Designing an antibody Fv against a DUF3768 protein

How does a binder cover a surface where acidic side chains and a lysine lie among aromatic and aliphatic groups? Burying nonpolar surface is generally favorable, but a charge that loses its water needs a new partner. This site, on a DUF3768 domain-containing protein from Alphaproteobacteria, poses both demands.

Target sequence: MTNDTAQRTEATRRLNEQARSNPGIACRANITIGFQSLSDADRIGALSQIIAFTDFTGENDPHGEQDFGAVYRLASGEWTQQRPQDDKQISETVFWKIDYYDNALEFGSDAPWDASKTTRVMTIMLASEY

Starting Fv: VH: QVQLQESGPGLVKPSETLSLTCTVSGFIMRFFPVHWVRQAPGKGLEWLGVINLREYQQYNTPFTSRLTISVDTSKNQFSLKLSSVTAADTAVYYCARLGPDSDSHWGQGTLVTVSS VL: EIVLTQSPDFQSVTPKEKVTITCRASQSVRFYLHWYQQKPDQSPKLLIKHAKELESGIPSRFSGSGSGTDFTLTINSLEAEDAATYYCQQSRHRPLTFGQGTKLEIK

All structures and binding outcomes here are computed, not measured. Each mutant is built on and compared with the current lead, the best design so far. Numbering is sequential along each chain, and binder residues are marked heavy or light.

The starting design has no reliable pose, so no contacts can be assigned. What does heavy N52V, in CDR-H2, do?

Result: The mutant scores below the start and is dropped. Its placement is also uncertain, leaving no contacts to explain why.

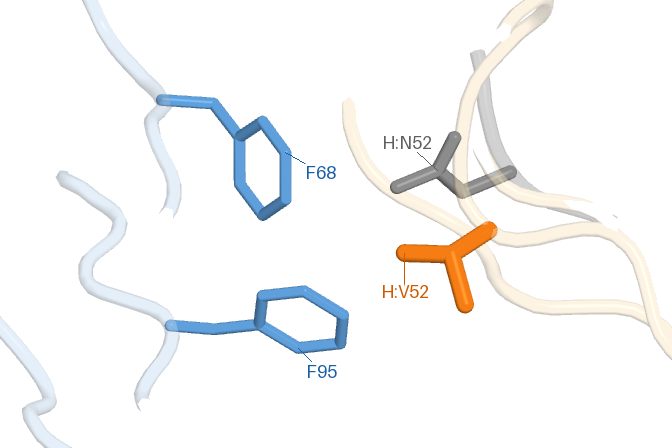
Heavy N52V near target F68 and F95, with the old binder overlaid on the new pose, the old side chain gray, the new one orange and target residues blue. Here and below, any dashes link polar atoms that lie close in one sampled model; some don't hold up in repeat predictions, and the text doesn't count them.

What about heavy F31H, in CDR-H1, where the phenylalanine likewise has no assignable partners?

Result: It scores far above the start and becomes the current lead. In a now defined pose, the histidine hydrogen-bonds to target D67, D99 and the I98 backbone, and rests against D67 and K97. A compact polar ring probably suits this charged patch better than a hydrocarbon one.

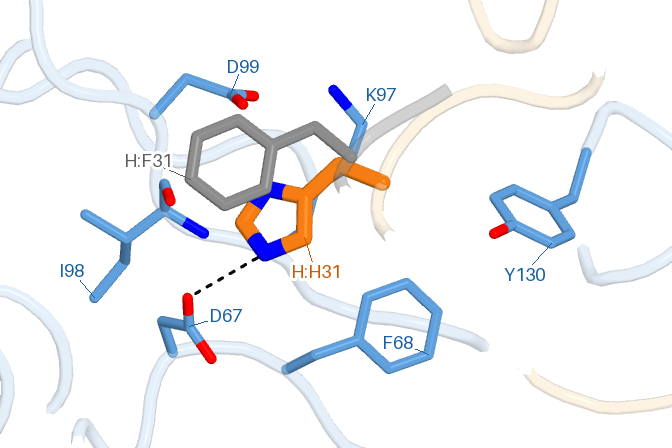
Heavy F31H among target D67, K97, I98 and D99, with the old binder overlaid on the new pose.

Heavy I28, in the same loop, leans on target Y100. How does heavy I28F fare?

Result: This mutant scores far below the current lead and has no dependable pose. The ring may be too bulky for the space isoleucine occupies.

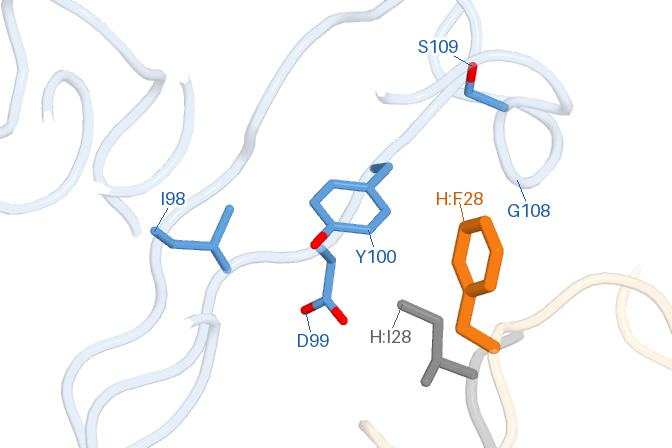
Heavy I28F beside target D99, Y100 and G108.

Heavy N52 lies against target Y130, while heavy G99 in CDR-H3 grazes target E129. What follows from heavy N52D/G99N?

Result: The pair scores below the current lead. The aspartate adds a hydrogen bond to target Y130, and the asparagine still only grazes E129. The binder shifts, parting heavy I28 from target Y100 and heavy H31 from the target I98 backbone, losses that may outweigh the gains.

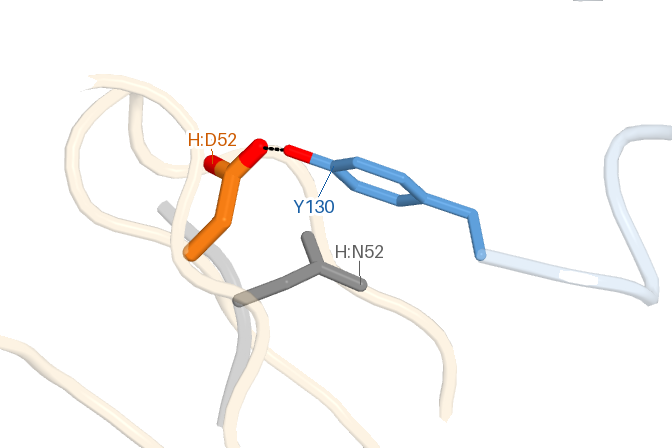
Heavy N52D next to target Y130.

Heavy M29, in CDR-H1, has no consistent target partner. What if it changes along with the asparagine beside target Y130, as heavy M29P/N52D?

Result: The design scores far below the current lead and cannot be placed reliably. Proline may distort the loop by restricting its backbone, though its effect is not isolated.

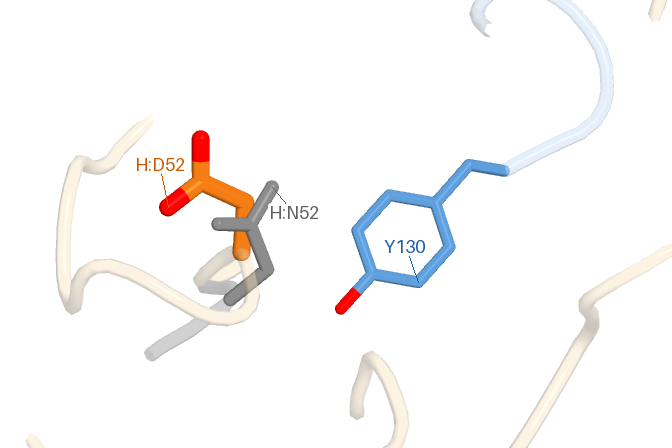
Heavy N52D and target Y130, with the mutant overlaid on the earlier pose.

Heavy D101 in CDR-H3 brushes target N30, T32, K97 and T123, and light R94 in CDR-L3 hydrogen-bonds to the target Y130 backbone. How does heavy D101L/light R94M compare?

Result: It scores far below the current lead, with no trustworthy pose. Two charged groups become nonpolar, and either may be needed among these polar neighbors.

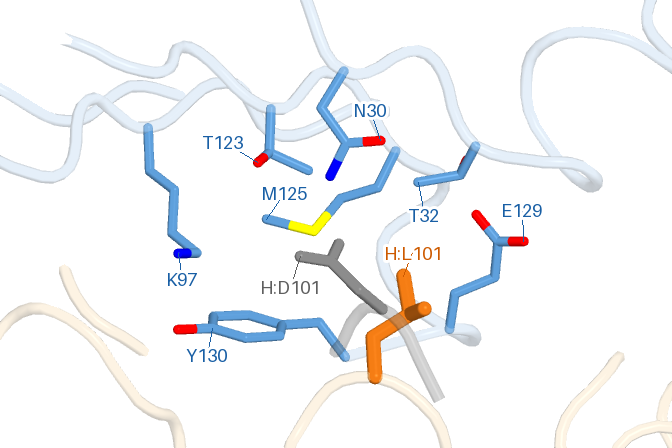
Heavy D101L near target N30, T32, K97 and T123.

Heavy H31 bonds to target D67 and D99, while light H50 in CDR-L2 touches target I33. What comes of heavy H31Y/light H50V?

Result: This combination scores far below the current lead, and its pose is unresolved. Tyrosine may be too long to reproduce the histidine's bonds, or valine too short to reach target I33.

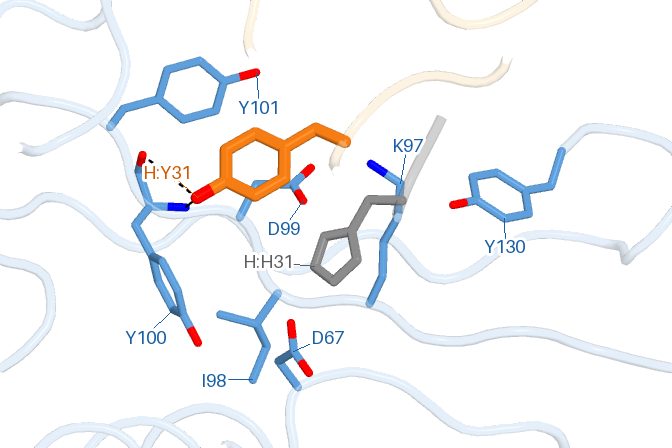
Heavy H31Y among target D67, K97 and D99.

Light F31, in CDR-L1, covers target I33, G34 and S37. What happens when it changes with that same histidine, in heavy H31F/light F31I?

Result: The mutant scores below the current lead. In a shifted pose, heavy F31 lies along target D99, Y100, Y101 and G108 and bonds to K97 through its own backbone, while light I31 only skims target I33. Lost side-chain hydrogen bonds and thinner packing could both contribute.

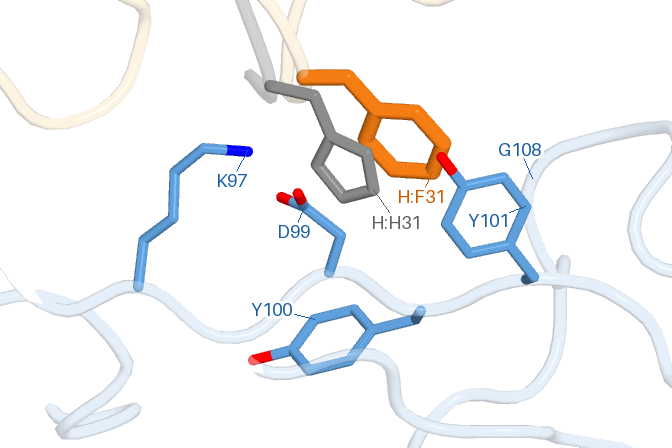
Heavy H31F near target K97, D99, Y100 and Y101, with the old binder overlaid on the new pose.

Heavy F32 in CDR-H1 presses against target K97 and D99, and light S91 in CDR-L3 just reaches target S128. Where does heavy F32V/light S91H land?

Result: It scores far below the current lead. The new histidine meets target E129, but the valine keeps only a glancing contact with K97. The binder moves and heavy I28 and R30 lose contacts, perhaps because the phenylalanine helps seat their loop.

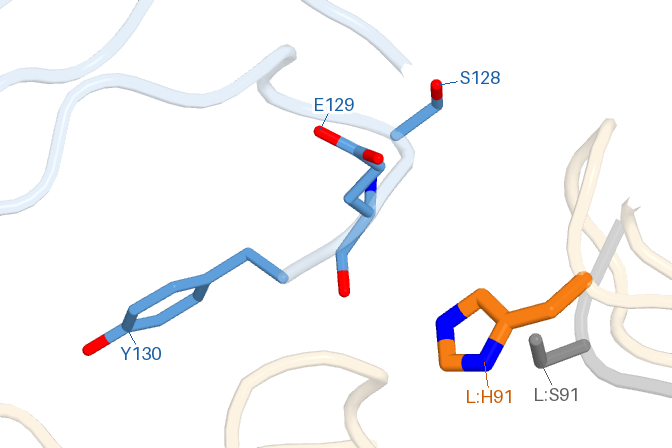
Light S91H beside target S128, E129 and Y130.

Light Y32, in CDR-L1, touches and hydrogen-bonds to target E129, and heavy N52 still sits against target Y130. What does heavy N52D/light Y32F do?

Result: The pair scores far above the current lead and takes its place, with heavy F31H retained. Heavy D52 hydrogen-bonds to target Y130, and light F32 nestles against target G34, L126 and E129. The pose shifts, bringing heavy I28 to target G108 and heavy Y56 to target F95. Shedding the hydroxyl may let the ring settle on nonpolar surface. Still, neither replacement is tested alone, and heavy N52D also appears in two losing mutants.

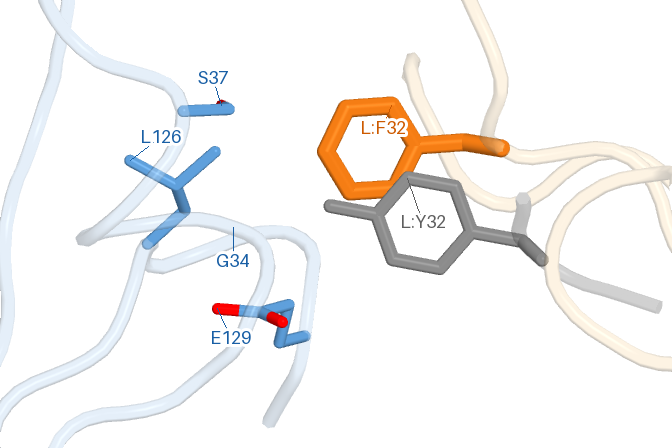
Light Y32F among target G34, S37, L126 and E129.

Heavy I28 now contacts target Y101, F107 and G108. How does heavy I28H compare?

Result: It scores about level with the current lead, so isoleucine stays. Histidine keeps only the target G108 contact, suggesting that touching the two aromatic residues from here adds little.

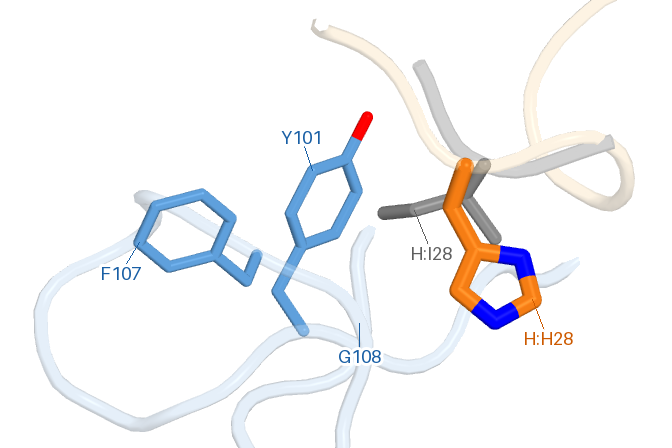
Heavy I28H near target Y101, F107 and G108.

In this pose, heavy H31 hydrogen-bonds to target Y101 and the Y100 backbone, and heavy Y56 in CDR-H2 rests on target F95 and Y130. What is the effect of heavy H31F/Y56R?

Result: Together they score far below the current lead. Phenylalanine stays against target D99 and Y101 but loses both of those bonds, and arginine merely brushes target N60 and F68. Either the missing bonds or the lost aromatic packing could be responsible.

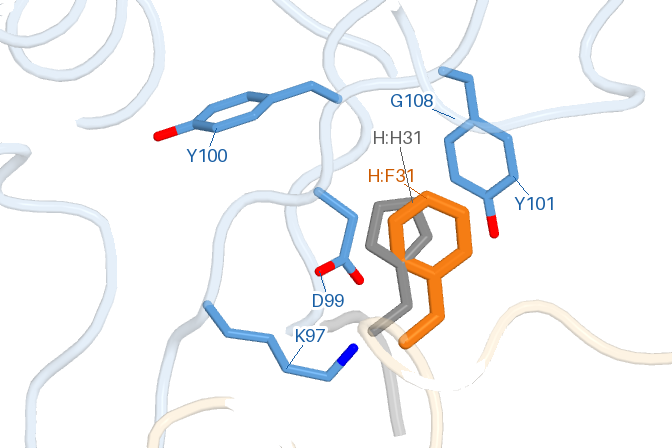
Heavy H31F beside target K97, D99, Y100 and Y101.

Heavy D52 bonds to target Y130, and its CDR-H2 neighbor heavy E55 touches target P62. What about heavy D52F/E55M?

Result: This design scores far below the current lead. The phenylalanine meets target F68 and F95, and the methionine reaches target N60 and, by a backbone hydrogen bond, R83. The shifted pose sacrifices the Y130 bond and the salt bridge from heavy R54 to target D67, probably a poor exchange.

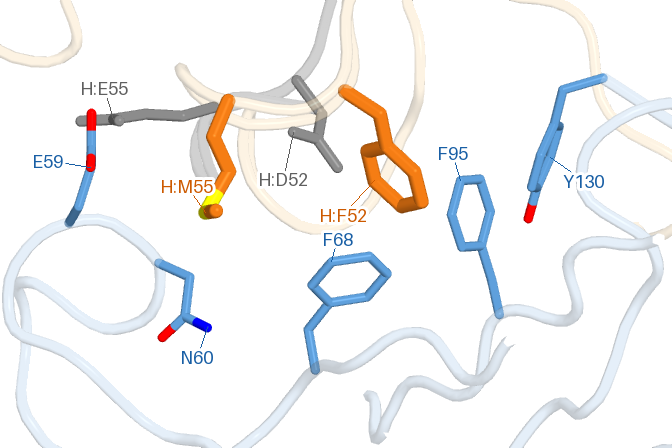
Heavy D52F/E55M near target N60, F68, F95 and Y130, with the old binder overlaid on the new pose.

Light R92, in CDR-L3, forms a salt bridge with target E92. How does light R92W fare?

Result: Tryptophan scores far below arginine. It contacts target L126 and makes a backbone hydrogen bond to S128, but the salt bridge disappears and light F32 leaves target E129. The charge pair appears to be worth more than the added nonpolar contact.

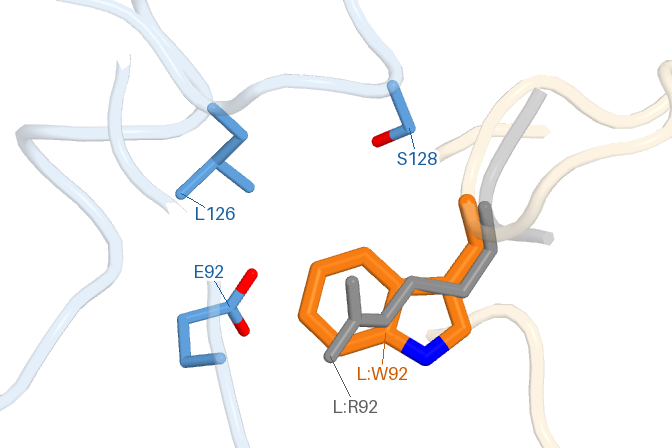
Light R92W with target E92, L126 and S128.

Heavy P33 in CDR-H1 sits against target Y130, while heavy L53 in CDR-H2 hardly reaches target H63. What does heavy P33L/L53R bring?

Result: The mutant scores far below the current lead. Leucine keeps the target Y130 contact, and arginine forms salt bridges with target D67 and D99, though close to the positive K97. Meanwhile heavy D52 loses target Y130, and heavy R54 loses its bridge to target D67. The new arginine may displace an existing partner while adding repulsion.

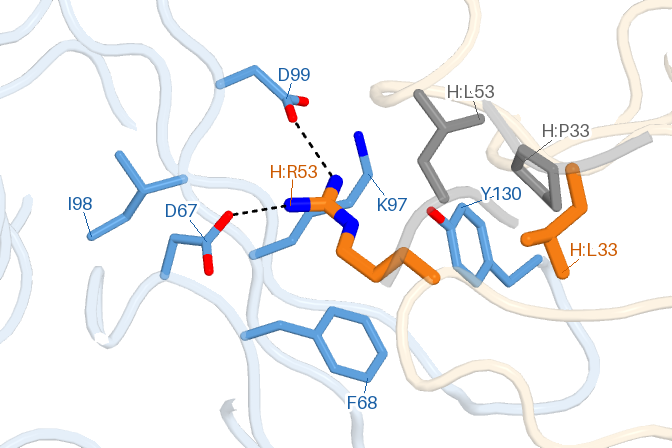
Heavy P33L/L53R among target D67, K97, D99 and Y130.

The best design overall is heavy F31H/N52D with light Y32F. It scores far above the start and has a confidently predicted interface.

Final Fv: VH: QVQLQESGPGLVKPSETLSLTCTVSGFIMRHFPVHWVRQAPGKGLEWLGVIDLREYQQYNTPFTSRLTISVDTSKNQFSLKLSSVTAADTAVYYCARLGPDSDSHWGQGTLVTVSS VL: EIVLTQSPDFQSVTPKEKVTITCRASQSVRFFLHWYQQKPDQSPKLLIKHAKELESGIPSRFSGSGSGTDFTLTINSLEAEDAATYYCQQSRHRPLTFGQGTKLEIK

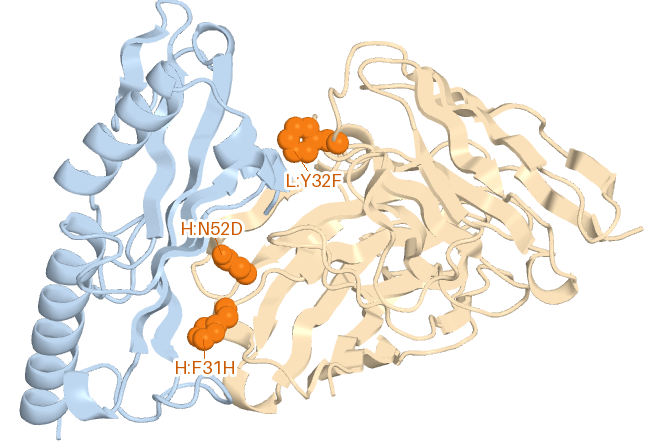
The final complex, with the target pale blue, the binder pale orange and the side chains changed from the start as orange spheres.

What does this target want? The predictions favor polar partners along its charged patch: histidine at heavy 31, bonding to target Y100 and Y101, and arginines at heavy 30 and 54, pairing with target E65, D67 and D99. Around target Y130 they favor aspartate at heavy 52, with heavy P33 and Y56 supplying ring contacts. On the light chain, they favor phenylalanines at 31 and 32 against target I33, G34 and L126, and arginine at 92 opposite target E92. Heavy F32, heavy D101 and light R94 also look worth keeping, although, as at most positions, the evidence comes from paired replacements.

The predictions disfavor phenylalanine at heavy 28, larger rings at heavy 31 and possibly another positive charge near target K97. Above all, they caution against trading a salt bridge or a well-placed polar side chain for hydrophobic bulk.